# Binding a patch of exposed hydrophobic residues ringed by charge

A few exposed leucine and isoleucine side chains, surrounded by charges of both signs, pose an awkward chemical problem: a binder must cover the greasy surface without stripping water from a charge that it cannot pair. Such is the site on this target, a lipoprotein SmpA/OmlA domain-containing protein from Rufibacter. All structures and effects on binding here are a prediction model's presumably sensible guesses, and none has been measured.

Target sequence: MLLLASGACSSRTSNFNFDSGAWKSDVHGCEGKRQELQKELEAIRLDLIGLKEYDIRSLFGKPEAEELLDRSNKSYVYYIKPGPKCASFSVSSETLVLKVRIDALGNTIESAITNSL

Starting minibinder, 87 residues: NEESEEERLLRLKRRLANYYLEKGKYIIDAYKYYKKEPDKDPEAREIYEEVKEYVEQIIDQLEELLEYFPDDKEIHERLEELKRLLQ

Predicted structure:
Amino acid sequence: MLLLASGACSSRTSNFNFDSGAWKSDVHGCEGKRQELQKELEAIRLDLIGLKEYDIRSLFGKPEAEELLDRSNKSYVYYIKPGPKCASFSVSSETLVLKVRIDALGNTIESAITNSL
Amino acid sequence: NEESEEERLLRLKRRLANYYLEKGKYIIDAYKYYKKEPDKDPEAREIYEEVKEYVEQIIDQLEELLEYFPDDKEIHERLEELKRLLQ
Repeated sequence: MLLLASGACSSRTSNFNFDSGAWKSDVHGCEGKRQELQKELEAIRLDLIGLKEYDIRSLFGKPEAEELLDRSNKSYVYYIKPGPKCASFSVSSETLVLKVRIDALGNTIESAITNSL
Repeated sequence: NEESEEERLLRLKRRLANYYLEKGKYIIDAYKYYKKEPDKDPEAREIYEEVKEYVEQIIDQLEELLEYFPDDKEIHERLEELKRLLQ
């Protein structure tokens, strides 16, 4: 009973089949571990909608970029393929990111895997 | 138990819509209260501006959700009510 209540009070991300540890260990996508997780990421991408900002940070860690939008909305950017801070990055490098839009109430309202920043 | 990607998206967007419809209900009362005497003191002015901004944010989100639920009567009615408050 109490254990079930505690489980119900845990983050909504506890049921996600996603290796957050491997993702977070590959800051900026430099080591290719995030790219190896791309299929797992796509499997959960739509389920990010409705999650709180803290759930997004729990799953993916600190974003590599944070863009402030109108009316206190924000966009988090995570590099899936090596980003510009990686030693391997060049002008010919292909960009692939996870973009998460979060409204002023802290709800995730959009999530996309895209080549566009 | 075989939910398509589109059905999954609509279900999650419906949850968001219900959240904003509920928040819109409560924010109307707060806005009316602080609008009465917004210059009573500096703290009242600050709260009024925060509540007003919150109303505007709920409007923006409900308008986006009309892309998914264009004929939703409750969304349209709540939008009209919230916009009227800002006039």

Helix 1 of the binder runs from target L46 and D47, past I49, to L105 and N107. Helix 2 faces target R71, R101 and D103 to L105. Each mutant is compared with the reference, the best design so far, and its changes are kept only if it becomes the new reference.

## Helix 2 along target R71 and D103

The first mutant combines Q57I and Q61R. Binder Q57 hydrogen-bonds to the backbone of target R71 and rests against R71 and A104, while Q61 lies against target D103. The pair is predicted to impair binding. No reliable complex emerges, so contacts cannot show which change is responsible.

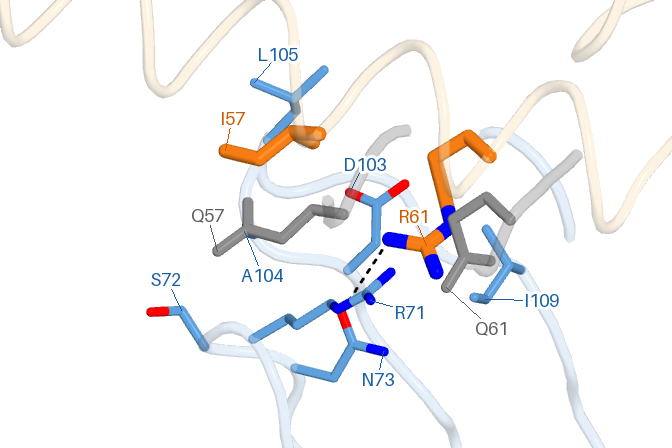
Q57I and Q61R near target R71, D103 and A104, with old side chains gray, new ones orange and target residues blue. Each close-up shows one of several predicted models, with close polar atoms joined by dashes; the text follows the consensus of the predictions, so the two can differ.

E53K and E56R reverse two charges. Binder E53 only grazes target S72, whereas E56 forms a salt bridge with target R71. Predicted affinity is essentially unchanged. Neither new side chain holds a steady contact, and elsewhere binder Y19 gains a hydrogen bond to target K52. The lost bridge may be worth little, as is common for ion pairs exposed to water.

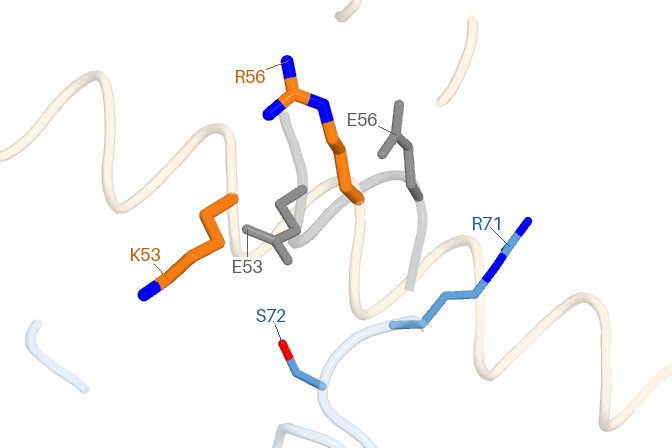
E53K and E56R beside target R71 and S72.

## Helix 1 and the target's strand edge

K13L replaces a lysine that hydrogen-bonds to the backbone of target I109, and D60E lengthens a helix 2 acid paired with target R71. The calculation strongly disfavors this mutant and cannot place it with confidence. Leucine cannot donate the lysine's hydrogen bond, and glutamate shifts the charge outward; either could matter.

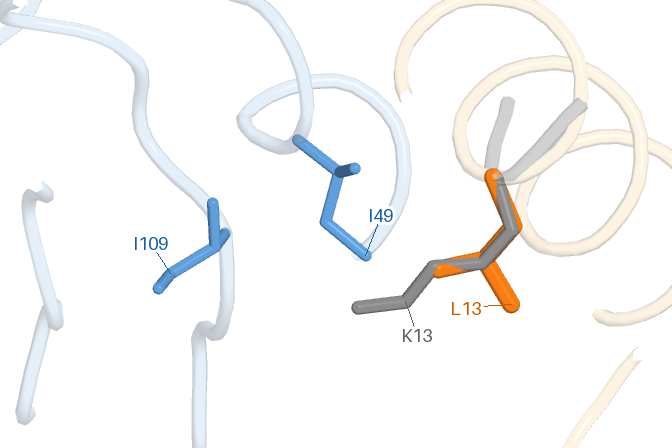
K13L near target I49 and I109, with the mutant laid onto the reference's pose.

Next come L12V and Y19W. Binder L12 sits against target L46 and I49, and Y19 covers target L105 and N107. Predicted affinity increases greatly, and both changes enter the reference. V12 keeps only the contact with target I49, while W19 has the same partners as the tyrosine. New polar links join binder R11 to target D47, R15 to the backbone of target I49, and E53 to target S72. The broader indole may cover its patch more fully, though its effect cannot be separated from the valine's.

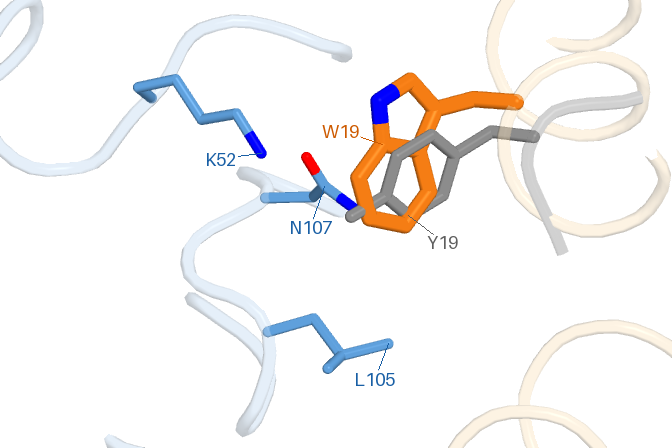
Y19W among target K52, L105 and N107.

## The target loop at A104 and L105

Q57W puts a large ring where the glutamine now lies against target D103 and A104. The change is expected to reduce affinity. W57 reaches target A104 and L105, but binder E53, E56 and I58 lose their respective contacts with target S72, R71 and L105. Despite gains elsewhere, the bulk probably disturbs the seating of helix 2.

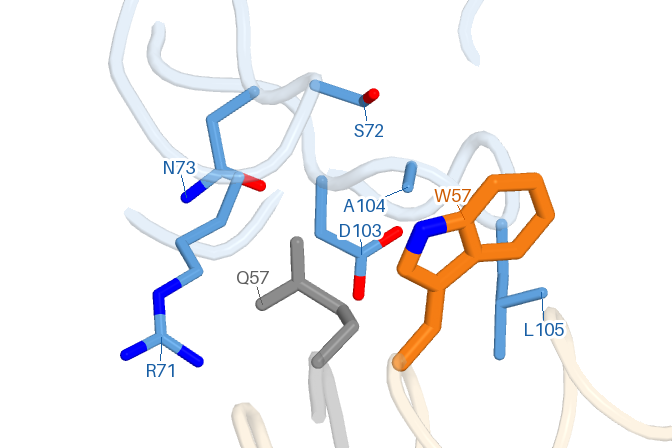
Q57W near target R71, D103, A104 and L105.

Another mutant pairs Q57M, at that same contact with target D103 and A104, with E53K, which replaces the hydrogen-bond partner of target S72. By the model, it is less likely to bind. M57 touches target D103 and L105, and K53 hardly reaches target S72. The missing hydrogen bond or the fit of the long methionine could be the cost.

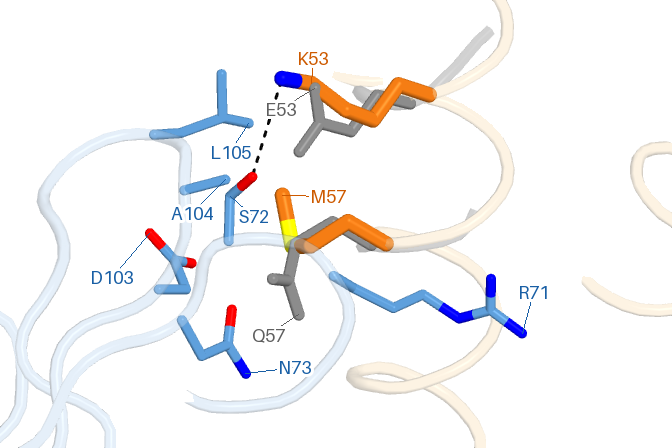
Q57M and E53K with target S72, D103 and L105.

V12I, E53V and Q61R arrive together. In the reference, V12 touches target I49, E53 bonds to target S72, and Q61 leans on target I109. This combination is predicted to improve binding and becomes the reference. I12 spans target L46, D47 and I49, R61 forms a salt bridge with target D103 despite the nearby target R101, and V53 just brushes target A104. Wider packing and the new ion pair plausibly outweigh the polar links that disappear, including binder R11 to target D47, but no single change can claim the gain.

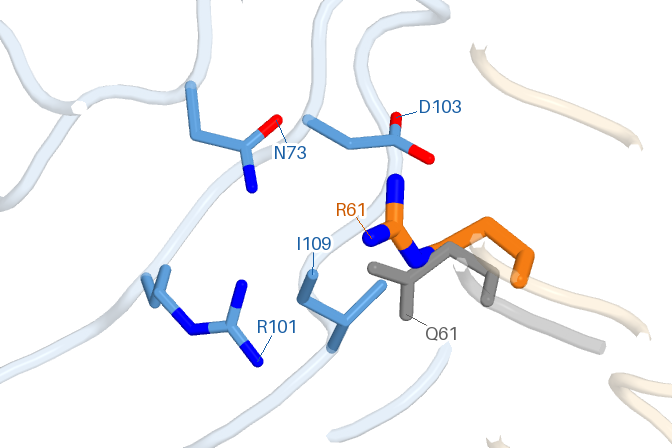
Q61R among target R101, D103 and I109.

## The hydrophobic patches at target L46 and L105

L9M alters a leucine resting on target L46, while Y20L and Y54L replace tyrosines that touch target L105. Y20 also hydrogen-bonds to target D103 and N107. Predicted affinity decreases sharply, and the model finds no dependable binding position. Losing the rings and the Y20 hydroxyl is a reasonable suspect, although the methionine may contribute.

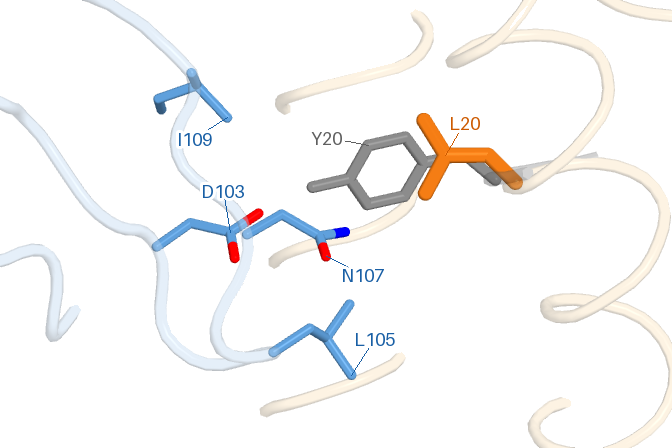
Y20L near target D103, L105 and N107, with the mutant superimposed on the reference's pose.

L9F alone enlarges the side chain on target L46. The calculation disfavors it. F9 still touches the same leucine, so the contacts do not explain the result; a flat, rigid ring may simply fit less well.

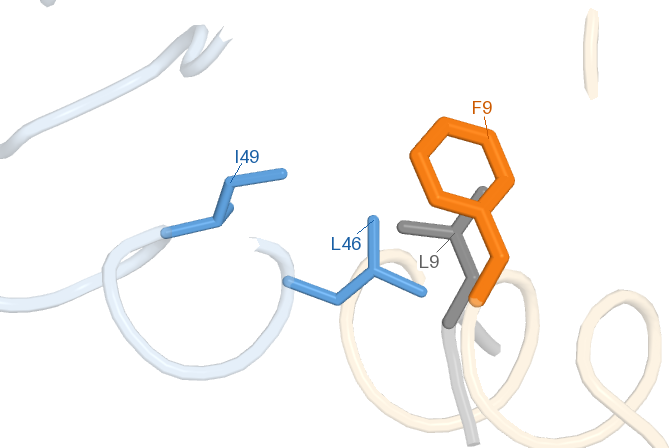
L9F beside target L46 and I49.

I12N, W19E and I58M change three nonpolar contacts: I12 on target L46, D47 and I49, W19 on target L105 and N107, and I58 on target L105. The mutant is far less likely to bind, by the model. N12 hydrogen-bonds to target D47 and the L46 backbone, and E19 pairs with target K52. However, the indole's packing is gone, M58 scarcely meets target L105, and binder R61 loses its salt bridge. New polar bonds must pay for displacing water, and they probably cannot make up for the lost hydrophobic cover.

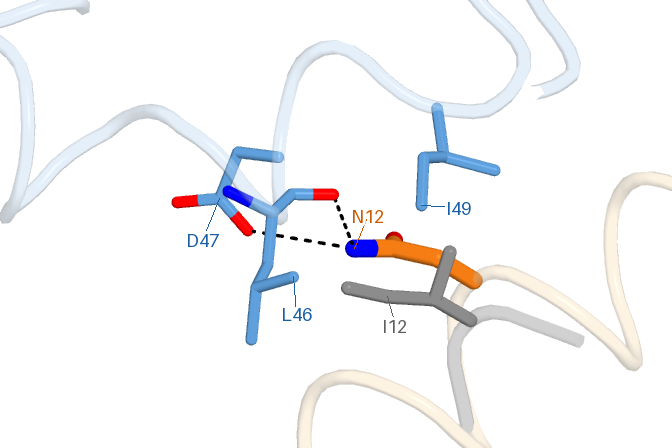
I12N against target L46, D47 and I49.

## The acids D103 and D47 and their neighbors on the target

R61E reverses the charge of the residue that pairs with target D103, touches target I109 and lies near target R101. It is expected to reduce affinity substantially. E61 retains only the contact with target I109. An acid might seem a good match for target R101, but repulsion from target D103 appears to dominate here.

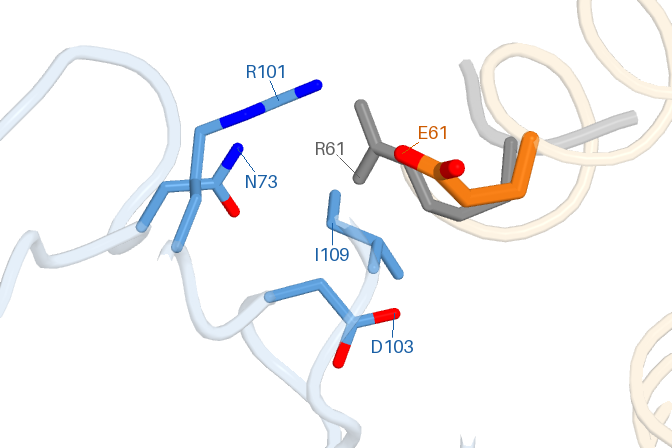
R61E with target R101, D103 and I109.

L9R, W19Y and D60E alter, respectively, the contact with target L46, the ring over target L105 and N107, and a salt bridge to target R71. Together they are predicted to impair binding severely, leaving no trustworthy picture of the complex. A charge against leucine, a smaller ring and a displaced carboxylate are all possible causes.

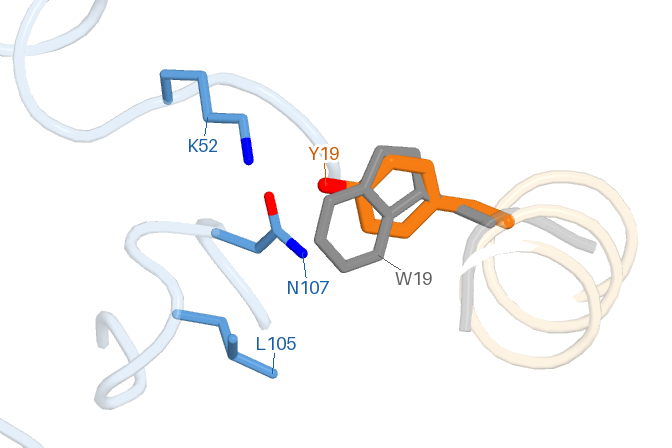
W19Y near target K52, L105 and N107, with the mutant placed in the reference's pose.

I12L and W19F keep the chemical class of the isoleucine on target L46, D47 and I49 and of the tryptophan on target L105 and N107. Predicted affinity falls steeply, and the binder's placement becomes uncertain. Shape seems to matter beyond hydrophobicity. Leucine did sit against the target in the starting design, so it is not simply excluded from position 12.

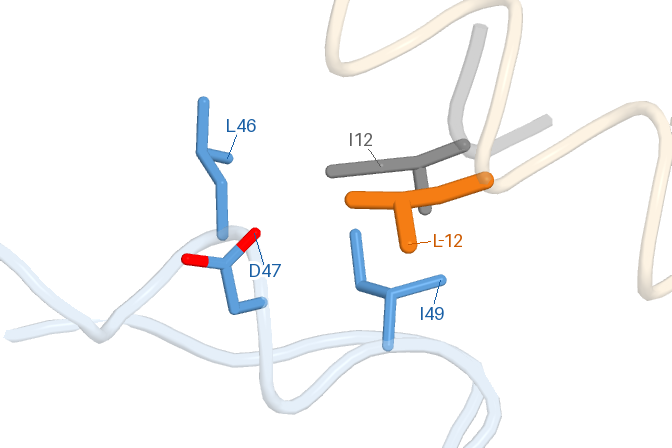
I12L beside target L46, D47 and I49.

The next mutant carries R8Y, R15N and D60E. Binder R8 pairs with target D47, hydrogen-bonds to the A43 backbone and touches L46. Binder R15 sits near the like charge of target R12, and D60 pairs with target R71. The calculation heavily disfavors the mutant and settles on no clear arrangement. Any relief of repulsion at position 15 is presumably outweighed by the other changes.

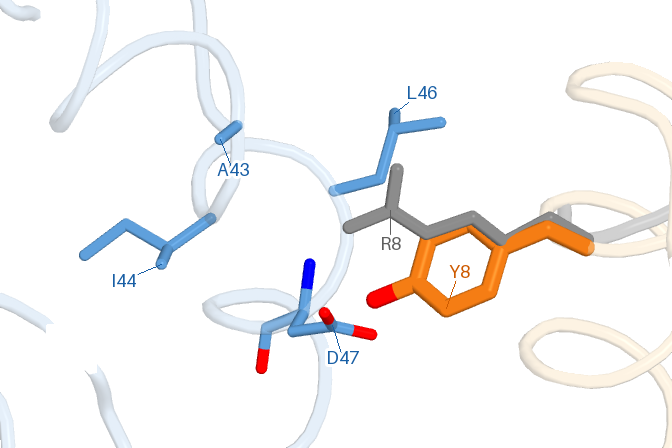
R8Y near target A43, L46 and D47, with the mutant overlaid on the reference's pose.

R8L replaces the same arginine at target A43, L46 and D47, while E64A shortens a glutamate that now only skims target R101. The model rates this mutant much less likely to bind and gives it no convincing position. Because E64 makes so little contact, loss of the arginine's polar bonds is the likelier cause, though it is not isolated.

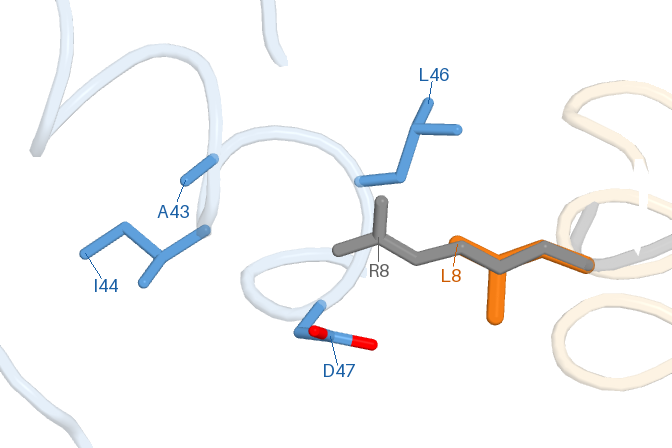
R8L by target A43, L46 and D47, with the mutant set onto the reference's pose.

## Between target R71 and the D103 to I109 hairpin

Q57T shortens a glutamine that, in this reference, hydrogen-bonds to the backbones of target R71 and A104. The change is expected to enhance affinity and is carried forward. T57 gives up those bonds and nestles against target D103 and L105, while binder E56 gains packing against target R71. A compact side chain may let helix 2 settle better, which would fit the poorer predictions for mutants carrying the larger isoleucine, methionine or tryptophan.

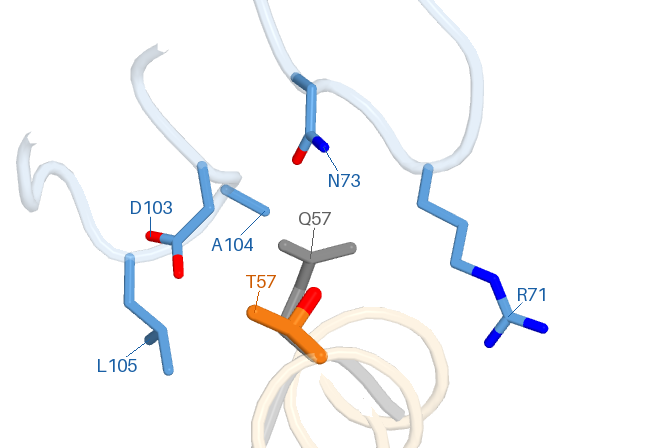
Q57T among target R71, D103, A104 and L105.

L16Q, K23T and E56N change a leucine on target N107, a lysine lying against target L105 and a glutamate paired with target R71. Predicted affinity decreases markedly. Q16 touches target I49 and hydrogen-bonds to the T108 backbone, T23 has no lasting contact, and N56 is almost out of reach of target R71. Since an earlier mutant tolerated losing the E56 bridge, the altered packing along helix 1 is the more probable cause.

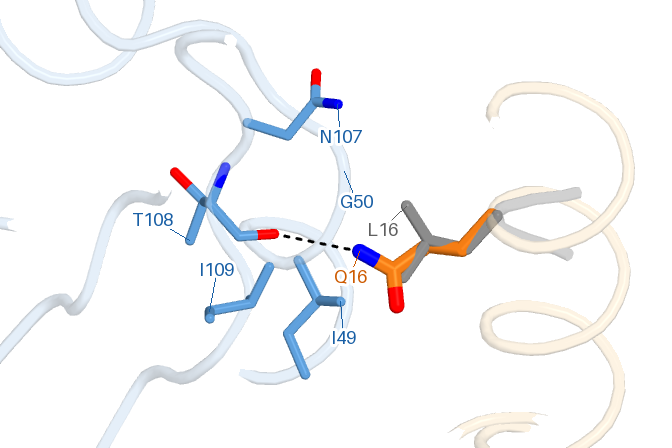
L16Q near target I49, N107 and T108.

E5D and E56D shorten acids that meet target L46 and R71, respectively, and R61M replaces the arginine on target D103 and I109. The calculation has no real preference, so the reference stays. D5 still touches target L46, D56 keeps the salt bridge and adds a backbone hydrogen bond to target R71, and M61 rests on target I109. The bridge to target D103 thus looks dispensable here, perhaps because methionine also avoids repulsion from target R101, or because D56 compensates.

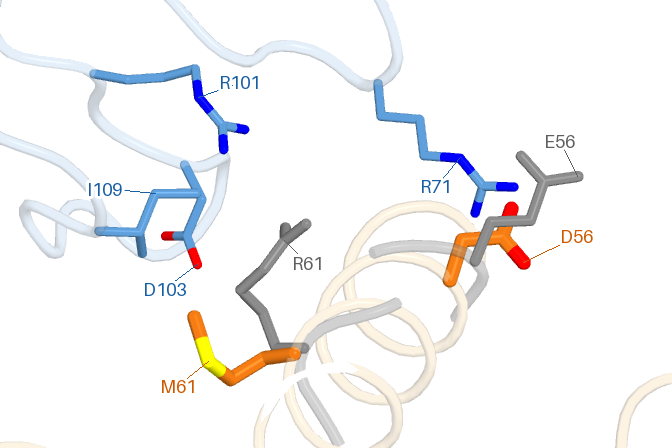
R61M and E56D with target R71, R101, D103 and I109.

## The whole interface

The best design overall is the Q57T mutant, which differs from the start by L12I, Y19W, E53V, Q57T and Q61R. Its predicted binding is far better than that of the starting design, and its interface is modelled with confidence.

Final sequence: NEESEEERLLRIKRRLANWYLEKGKYIIDAYKYYKKEPDKDPEAREIYEEVKVYVETIIDRLEELLEYFPDDKEIHERLEELKRLLQ

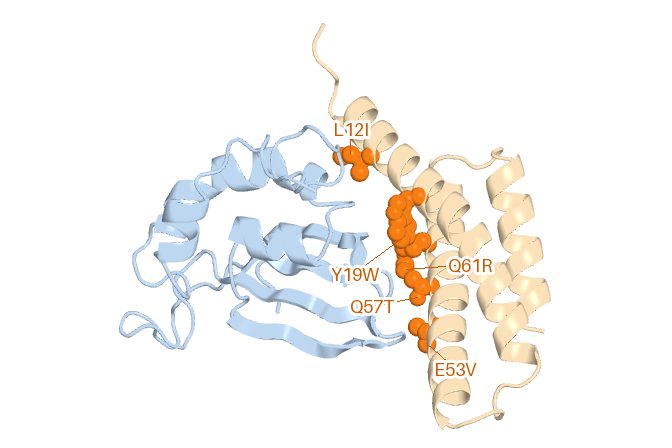
The final complex, with the target pale blue, the binder pale orange and side chains that differ from the start as orange spheres.

The predictions favor well-fitted nonpolar cover on both hydrophobic patches. At target L46 and I49, that means a beta-branched residue such as isoleucine at binder position 12, with leucine preferred to phenylalanine at 9. Around target L105 and N107, it means W19 and Y20, supported by binder L16, K23, Y54 and I58, and a small threonine at 57. Most of these were changed only in groups, so their individual shares remain uncertain.

At the charged rim, the predictions favor keeping binder R8 against target D47, and arginine or methionine at position 61. Aspartate is the safer partner for target R71 at position 60: every mutant with glutamate there is strongly disfavored, although each has other changes too. Binder positions 53 and 56 appear more forgiving. By the model, the things to avoid are an acid at 61, bulk at 57, and trading hydrophobic cover for extra polar bonds.